The starting design is a 67-residue minibinder against the SseB N-terminal domain-containing protein of Acinetobacter. Its first strand pairs with a target strand, its second strand and the following loop cross a neighbouring surface, and its helix lies against the target's helices.

Target: MQNQKLELLFSKTSQQPELFSEFLNQLLISDVFCIGDDSDQSNVYFQMLETPEGEQAIPFFLSLDTLRSSFGDDLDYFIMSARDFFEMTKGAVLLLNPASDYMKEFAPDEIEFLLSLGLS

Starting design: QRLPVERRFRILQLRADRNGRGPTSPPREPPGGGTVTLRLYPPLLDFTLEEFKAQVRRYLPEEVLAQ

Here is the predicted structure of the unmutated complex.
Amino acid sequence: MQNQKLELLFSKTSQQPELFSEFLNQLLISDVFCIGDDSDQSNVYFQMLETPEGEQAIPFFLSLDTLRSSFGDDLDYFIMSARDFFEMTKGAVLLLNPASDYMKEFAPDEIEFLLSLGLS
Amino acid sequence: QRLPVERRFRILQLRADRNGRGPTSPPREPPGGGTVTLRLYPPLLDFTLEEFKAQVRRYLPEEVLAQ
């Protein structure tokens, strides 16, 4: 997968909203970068962020470069399919590329809608 | 002109089953705890759920849409 192409497409959606559907279709067939630990056979552990007001979200990234630029080089990360990530984190708010110029927050019901479409 | 805002976050850990059935327990503070400060830009596109669905539907065949 050309994550650089996907990230470029994502960056264009802020000025060309008509590209958003194409981006989502590509995202759903792509891998994403996550902070955490996937070494266990039964469980995956995701880093989650909480605001002082108690709002919680899970960050994920379209590239390692973006992850490292945002969170530094010393964190454990792993890669999984976006579809698996969405299923495993069902119910959570997700933050795509936080601390970058082109961040998108996904609400749980937006993710549920995407998964219901059966896109491949 | 988009200007970032620094936000401070407490770090939590969420455990999920590899079988994709969602989280298995509430988020927990990891050993040692910690916080992170991120520079967040305001969103350029701020959709309600219905606006989000409409954007997705605009470019898909009608037989694919669940709503």
């Amino acid at each position: 997968m050309q994550n650089q192409k996907l990230e470029l497409l994502f960056s264009k959606t802020s000025q060309q909203p008509e590209l958003f559907s194409e981006f989502l279709n590509q995202l759903l067939i792509s891998d994403v970068f996550c902070i955490g630990d996937d070494s266990d056979q039964s469980n995956v552990y995701f880093q989650m962020l909480e605001t002082p007001e108690g709002e919680q979200a899970i960050p994920f990234f379209l590239s390692l470069d973006t992850l490292r630029s945002s969170f530094g080089d010393d964190l454990d990360y792993f890669i999984m399919s976006a579809r698996d990530f969405f299923e495993m984190t069902k119910g959570a708010v997700l933050l795509l590329n936080p601390a970058s110029d082109y961040m998108k927050e996904f609400a749980p019901d937006e993710i549920e809608f995407l998964l219901s479409l059966g896109l491949s | 002109q988009r200007l970032p805002v620094e936000r401070r976050f407490r770090i939590l850990q969420l455990r999920a089953d590899r079988n994709g059935r969602g989280p298995t327990s509430p988020p927990r503070e990891p050993p040692g705890g910690g916080t992170v400060t991120l520079r967040l830009y305001p969103p350029l596109l701020d959709f309600t759920l219905e606006e989000f669905k409409a954007q997705v539907r605009r470019y898909l065949p009608e037989e694919v849409l669940a709503q």

All structures and effects here come from prediction rather than measurement, and real binding may differ. Substitutions are always in the binder, and each mutant is built on and compared with the reference, the best design so far.

Problem: Helix residue Arg57 rests on target Phe113. Is any binding penalty predicted from Arg57→Leu?

Solution: None, and no bonus either, so the reference stays. Leucine keeps the contact, suggesting that the ring needs only a hydrocarbon neighbour here.

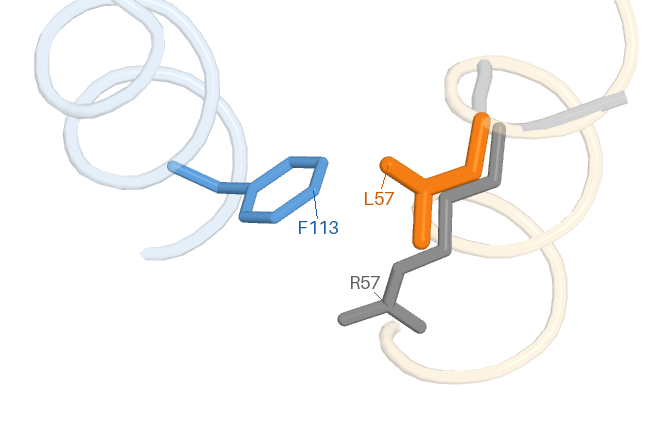
Arg57→Leu beside target Phe113, with old side chains gray, new ones orange and target residues blue. The close-ups each come from a single predicted structure, whose polar contacts are dashed; the text counts only contacts that most of the models share.

Problem: Strand residue Arg15 lies against target Asn43 and Tyr45, while loop residue Thr24 has no lasting contact. Would ordering Arg15→Gln/Thr24→Asn give us a better binder?

Solution: Yes, a better one is predicted, and it becomes the reference. Gln15 keeps both neighbours, and Asn24 hydrogen-bonds to target Asn43. Amides plausibly suit this polar spot, though neither substitution can be credited alone.

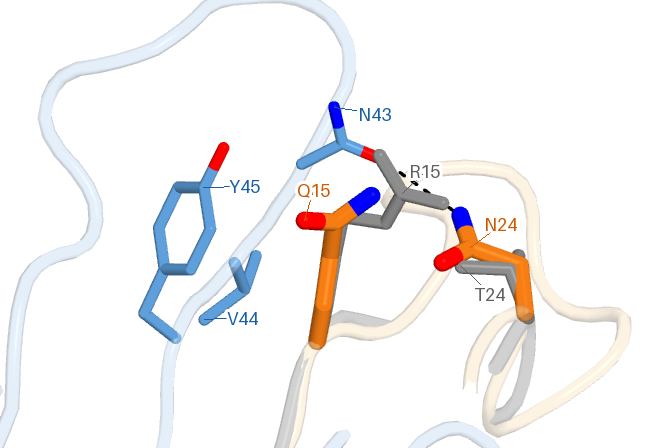
Arg15→Gln/Thr24→Asn with target Asn43, Val44 and Tyr45.

Problem: Arg8 grazes target Glu50 to Pro52. Ala16 pairs with the target's Val44 backbone and touches its Phe46 and Met88. Does Arg8→Ser/Ala16→Gln bind more tightly or more loosely?

Solution: More loosely, by prediction. Ser8 stays peripheral, Gln16 trades packing on target Met88 for a bond to its backbone, and binder Asn24 loses its hydrogen bond. This greasy site may prefer a small nonpolar residue.

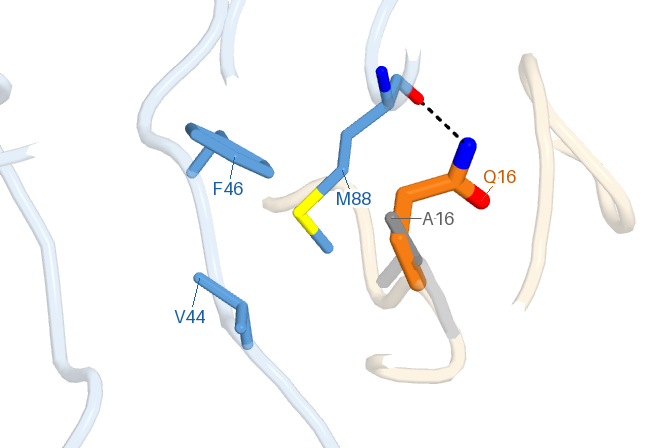
Ala16→Gln with target Val44, Phe46 and Met88.

Problem: Arg2 hydrogen-bonds to the backbone of target Asp101, and Val36, in the second strand, touches target Phe71. Does Arg2→Leu/Val36→Ala show enhanced predicted affinity?

Solution: No, diminished. Both contacts vanish: leucine's side chain cannot donate a hydrogen bond, and alanine is probably too short. Either loss could be responsible.

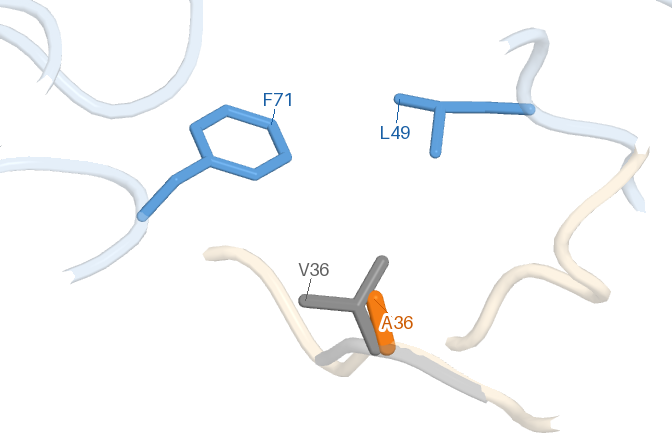
Val36→Ala with target Leu49 and Phe71.

Problem: Loop residue Arg18 bonds to the backbone of target Asp38, Asp40, Gln41 and Ser42, while Gly20 brushes target Glu87. Would Arg18→Asn/Gly20→His outcompete the reference?

Solution: Plausibly not; they look evenly matched in the prediction, and the reference stays. Asn18 keeps the Gln41 and Ser42 bonds, and His20 finds no partner. A new salt bridge from binder Arg21 to target Asp84 may offset the losses.

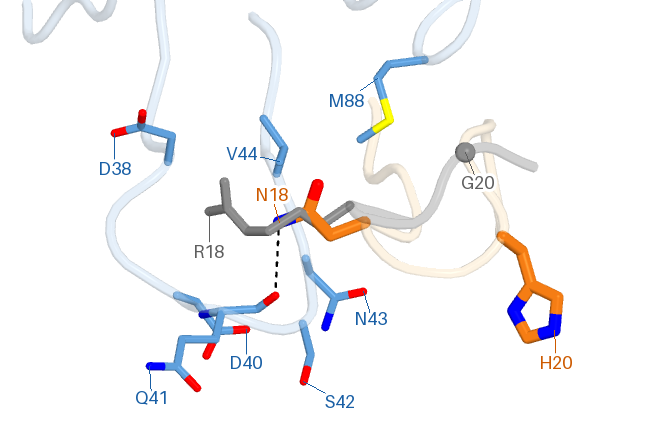
Arg18→Asn/Gly20→His with target Asp38, Asp40 to Val44, and Met88.

Problem: Leu38, in the second strand, sits against target Phe71 and Ala99. How would you characterise the impact of Leu38→Ala on the bound state?

Solution: The modelled bound state is destabilised. Alanine still meets Phe71 but no longer Ala99, so leucine's size and shape probably fill this hydrophobic space better.

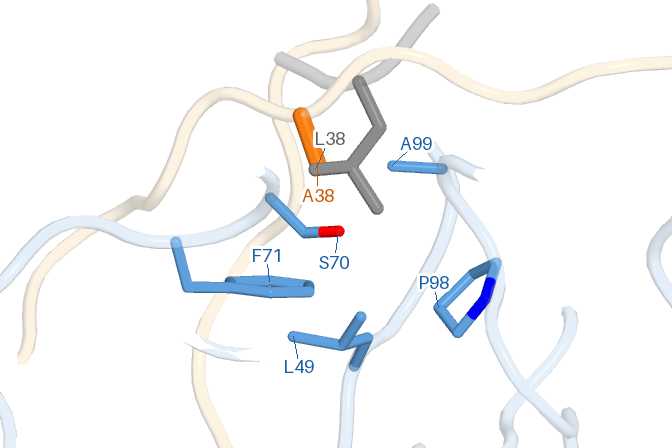
Leu38→Ala with target Leu49, Ser70, Phe71, Pro98 and Ala99.

Problem: Loop residue Leu44 touches target Ser14 and Tyr102 and pairs with the target's Met103 backbone. Any penalty from Leu44→Ile?

Solution: None; the prediction is a bonus, and this becomes the reference. Isoleucine adds target Phe10 and Lys104, while binder Leu45 gains a backbone bond to Lys104 and binder Leu40 reaches target Met103. Branching at the β-carbon favours an extended backbone, which may seat the whole loop.

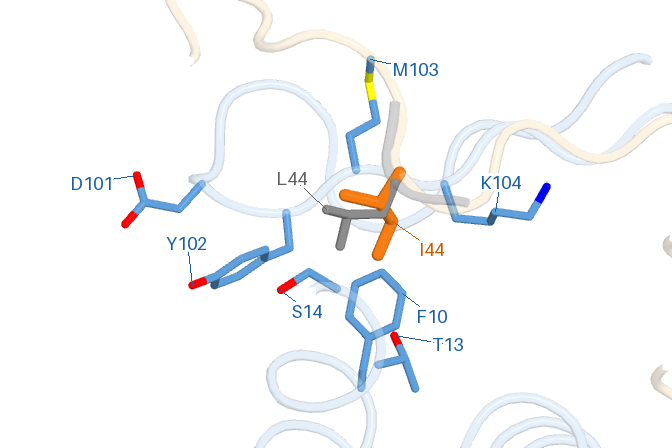
Leu44→Ile with target Phe10, Thr13, Ser14 and Asp101 to Lys104.

Problem: Loop residue Phe47 leans on target Phe20, and helix residue Tyr59 on target Ser21. Would Phe47→Trp/Tyr59→Leu be a better binder to order?

Solution: Yes, it is predicted to be better, and both substitutions carry forward. Trp47 keeps Phe20, while Leu59 adds target Leu24, Asn25 and Leu119, although binder Phe52 loses some packing. Leucine may nestle among the target's leucines more easily than tyrosine, but Trp47 could also contribute.

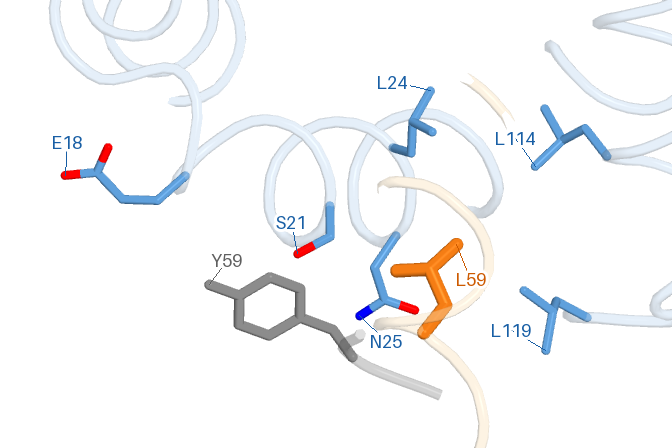
Tyr59→Leu with target Glu18, Ser21, Leu24, Asn25, Leu114 and Leu119.

Problem: Gln15 lies on target Asn43 and Tyr45, and Trp47 on target Phe20. Would you kindly tell me whether Gln15→Met/Trp47→Tyr binds more tightly or more loosely?

Solution: More loosely, the prediction says. Both positions keep their partners, so their contacts do not explain it. Elsewhere, binder Ile44 loses target Lys104 and binder Arg58 loses target Glu18.

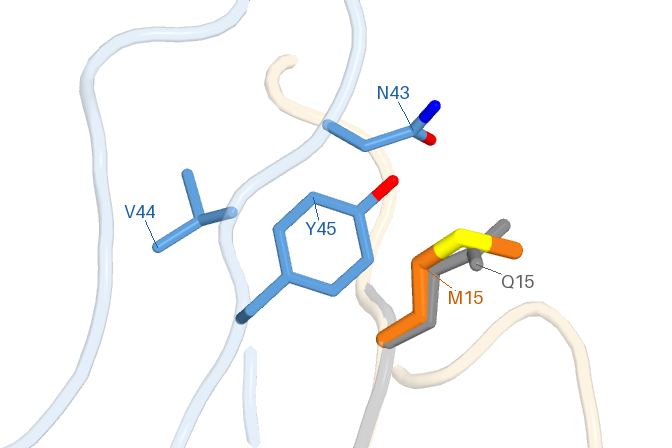
Gln15→Met with target Asn43, Val44 and Tyr45.

Problem: Arg39 only skims target Ala99. Loop residue Leu45 contacts target Thr13, Pro17, Phe20 and Lys104, bonding to the last through its backbone. Does Arg39→Ile/Leu45→Gly enhance affinity?

Solution: No, predicted affinity is greatly diminished. Ile39 remains marginal, while Gly45 retains only a faint touch on Lys104. An emptied pocket and a floppier loop are the likely causes.

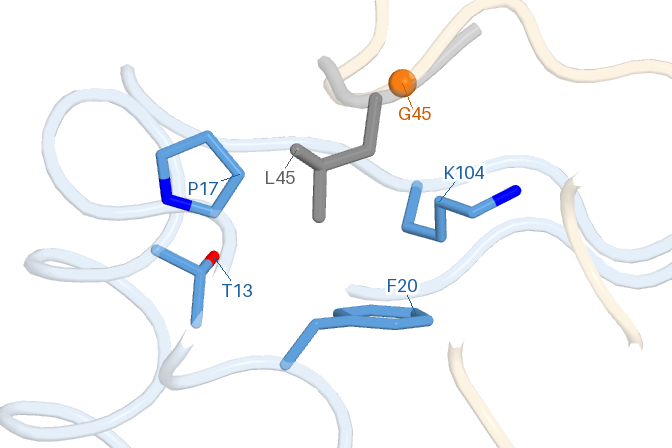
Leu45→Gly with target Thr13, Pro17, Phe20 and Lys104.

Problem: Ile44 sits among target Phe10, Ser14, Tyr102 and Lys104, and Leu59 among target Ser21, Leu24, Asn25 and Leu119. Would Ile44→Leu/Leu59→Tyr outcompete the reference?

Solution: No, it is predicted to lose badly. Leu44 lets go of Lys104, and binder Leu45 loses its backbone bond there. Tyr59 reaches only target Glu18 and Ser21. Both reversions probably cost something, consistent with the earlier gains.

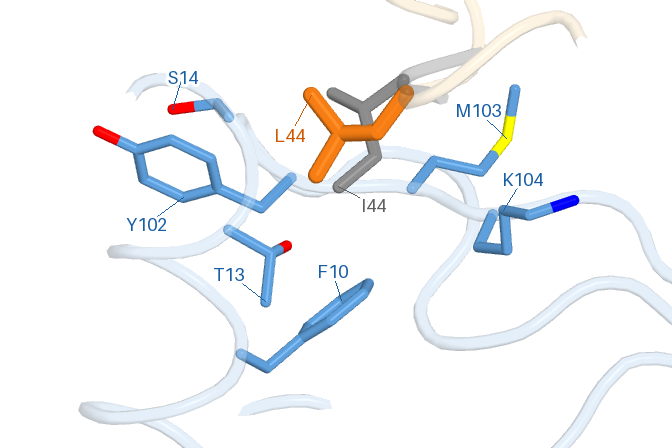
Ile44→Leu with target Phe10, Thr13, Ser14 and Tyr102 to Lys104.

Problem: Pro43 rests on target Met103, and Ile44 occupies the site by target Phe10 and Tyr102. What does Pro43→Ile/Ile44→Tyr do to the bound state?

Solution: It is predicted to destabilise it. Ile43 shifts to target Glu105, and Tyr44 hydrogen-bonds to the target helix around Thr13. However, binder Leu38 and Leu45 lose target Ala99 and Pro17, respectively. New hydrogen bonds apparently cannot repay disturbed packing or the loss of proline's rigidity.

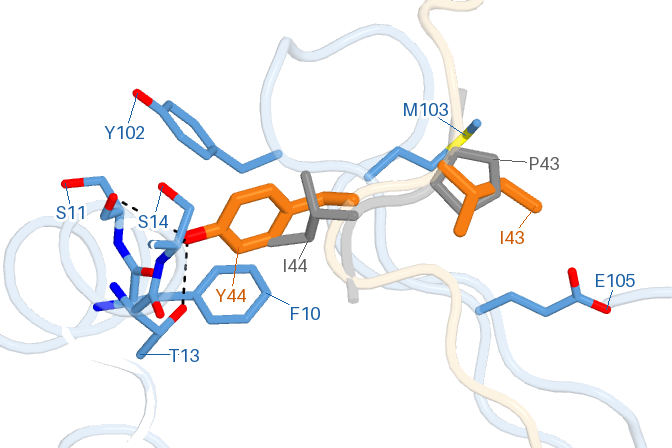
Pro43→Ile/Ile44→Tyr with target Phe10, Ser11, Thr13, Ser14, Tyr102, Met103 and Glu105.

Problem: Asp17, ending the first strand, makes only glancing contact with target Ser42, Asn43 and Met88. Any penalty from Asp17→Ala?

Solution: Neither penalty nor bonus is predicted, so Asp17 stays. Alanine is just as peripheral, suggesting that the carboxylate contributes little.

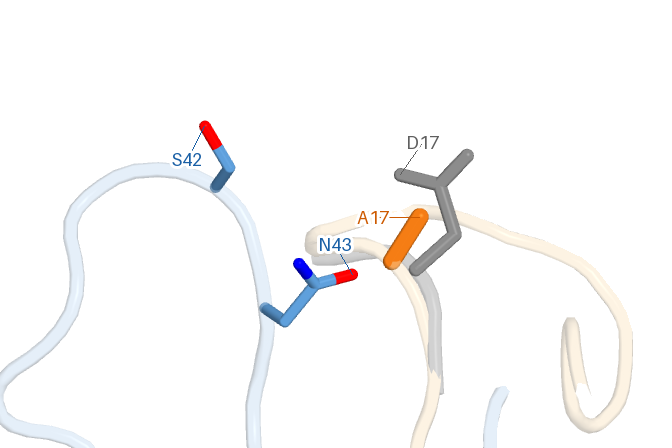
Asp17→Ala with target Ser42 and Asn43.

Problem: Strand residue Leu12 lies across target Met48, Glu50 and Gln56, and Arg18 bonds to the target's loop from Asp38 to Ser42. Would ordering Leu12→His/Arg18→Ala get us a better binder?

Solution: No, a worse one by prediction. His12 hydrogen-bonds to Glu50 but leaves Gln56, and binder Arg10 loses its salt bridge to Glu50. Ala18 keeps only the backbone bond to Ser42 and some packing. Histidine may compete with Arg10, though the polar bonds missing at position 18 could also matter.

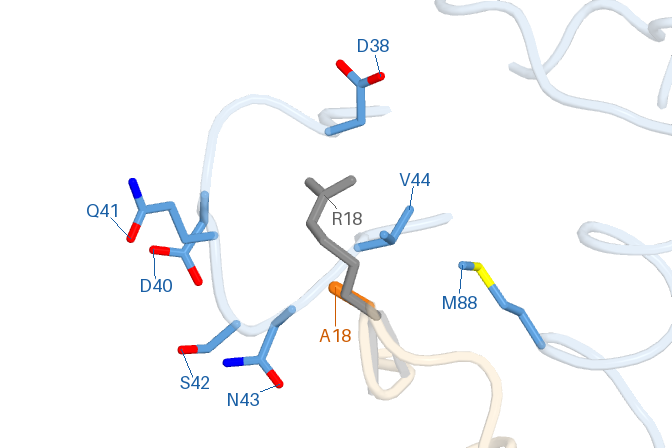
Arg18→Ala with target Asp38, Asp40 to Val44, and Met88.

Problem: Leu45 fills the pocket formed by target Thr13, Pro17, Phe20 and Lys104, and Trp47 also meets Phe20. Is binding tighter or looser with Leu45→Phe/Trp47→Phe?

Solution: Looser, in the model. Phe47 keeps its partner, but Phe45 touches only Pro17, and nearby binder residues lose target Met103 and Phe10. The rigid ring at 45 probably fits poorly and displaces the loop.

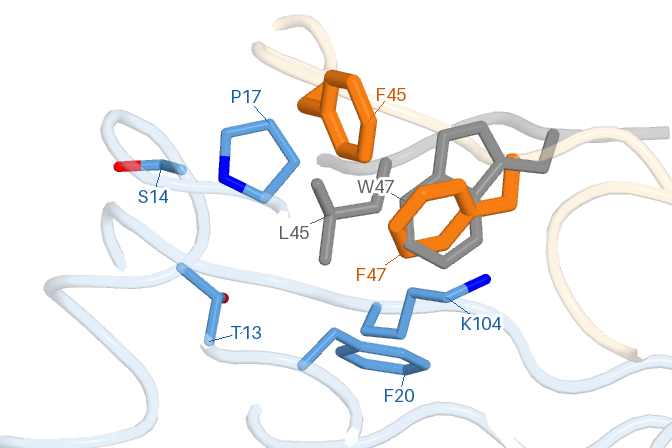
Leu45→Phe/Trp47→Phe with target Thr13, Ser14, Pro17, Phe20 and Lys104.

Problem: Pro42 grazes target Met103, whose backbone pairs with binder Ile44. Does Pro42→Met/Ile44→Met show enhanced affinity?

Solution: No, the predicted drop is large. Met42 makes no lasting contact, Met44 keeps only target Ser14 and Tyr102, and the backbone bonds to target Met103 and Lys104 disappear. Flexible methionines probably cannot hold the loop's shape as proline and isoleucine do.

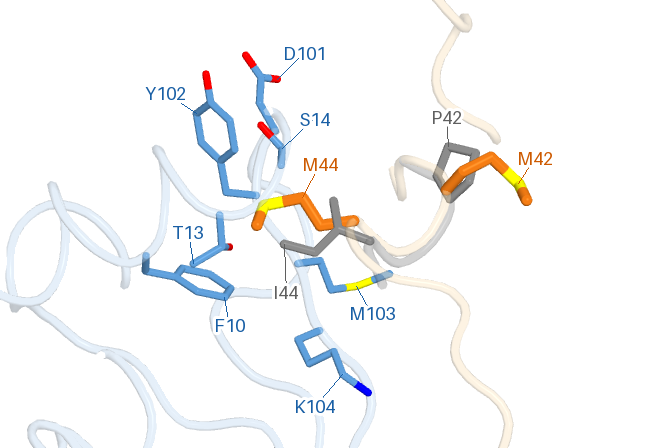
Pro42→Met/Ile44→Met with target Phe10, Thr13, Ser14 and Asp101 to Lys104.

Problem: Helix residue Leu49 lies against target Asp109 and Glu110. Would Leu49→His outcompete the reference?

Solution: No, it is expected to lose. Histidine hydrogen-bonds to Glu110 but leaves Asp109, and binder Leu45 loses its bond to target Lys104. Even beside acidic residues, leucine's packing seems worth more than a polar bond.

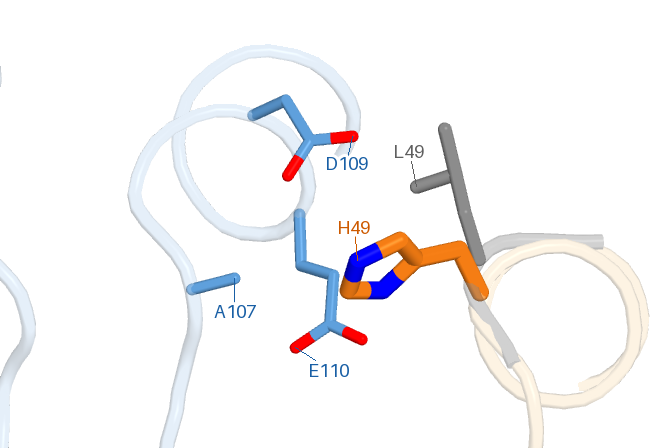
Leu49→His with target Ala107, Asp109 and Glu110.

Problem: Asp17 sits at the fringe near target Ser42, and Leu38 contacts target Phe71 and Ala99. How does Asp17→Ser/Leu38→Ile affect the bound state?

Solution: The computed bound state is destabilised. Both positions keep their neighbours, but binder Leu40 loses target Ala99 and Met103. Since position 17 tolerates alanine, the altered branching at 38 is the likelier cause.

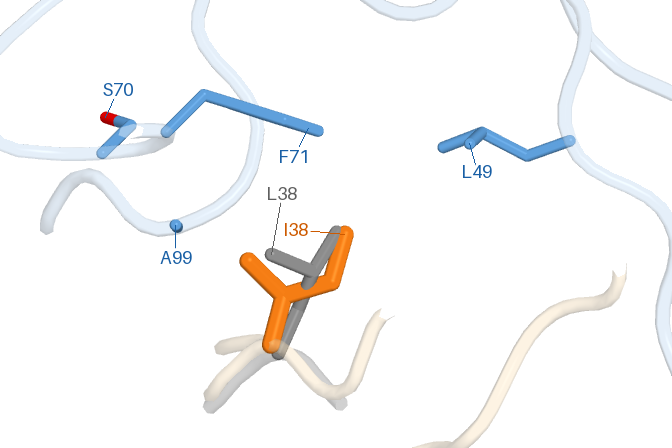
Leu38→Ile with target Leu49, Ser70, Phe71 and Ala99.

Problem: Strand residue Phe9 covers target Leu49, Glu50 and Thr51, and Leu45 sits between target Thr13, Pro17, Phe20 and Lys104. Any penalty from Phe9→Ile/Leu45→Met?

Solution: Yes, a large predicted penalty. Ile9 keeps the same partners, Met45 loses Pro17, and binder Leu12, Leu40 and Val56 each lose some packing. Methionine may fit the pocket poorly, or isoleucine may cover less than the ring; this mutant cannot separate the two.

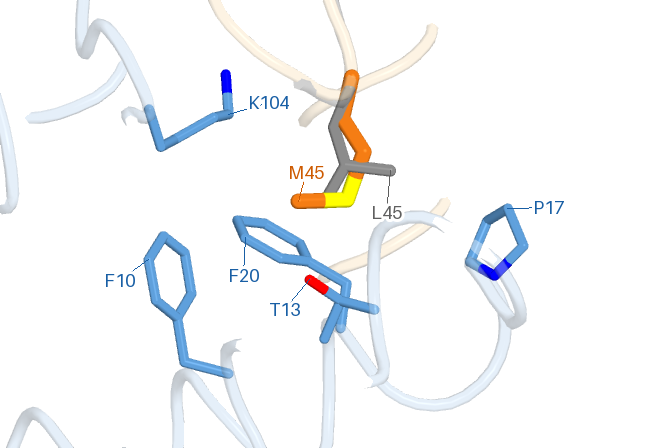
Leu45→Met with target Phe10, Thr13, Pro17, Phe20 and Lys104.

The best design overall carries Arg15→Gln/Thr24→Asn/Leu44→Ile/Phe47→Trp/Tyr59→Leu. It is predicted to be far better than the start, and its interface is modelled with confidence.

Final design: QRLPVERRFRILQLQADRNGRGPNSPPREPPGGGTVTLRLYPPILDWTLEEFKAQVRRLLPEEVLAQ

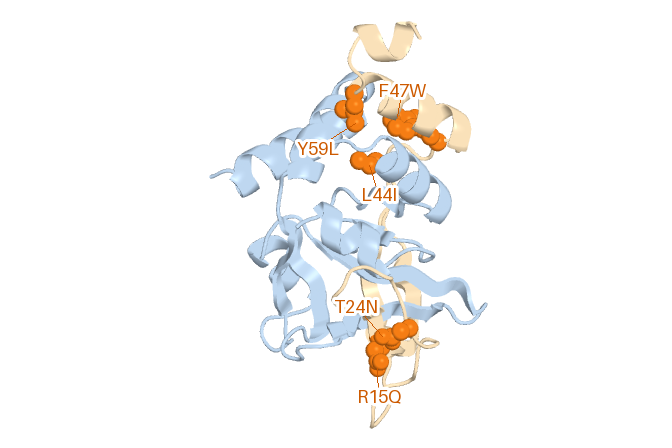
The final complex, with the target pale blue, the binder pale orange and side chains that differ from the start as orange spheres.

What does this target want from a binder? The predictions favour a strand paired with target Val44 to Glu50, carrying aromatic Phe9, salt-bridging Arg10, nonpolar Leu12 and small Ala16. Nearby they favour amides at binder positions 15 and 24 and a hydrogen-bond donor at 18. In the binder's second strand and loop, they favour Leu38 against target Phe71, the prolines kept, and above all Ile44 and Leu45, bonded to target Met103 and Lys104. Beyond these, they favour binder Trp47 on target Phe20, Leu49 beside target Glu110, and Leu59 among the target's leucines. Several of these preferences rest only on paired substitutions, while binder positions 17 and 57 show some tolerance.

The predictions argue against shrinking the hydrophobic anchors, placing rings or methionine at binder positions 44 and 45, and trading close packing for a new hydrogen bond.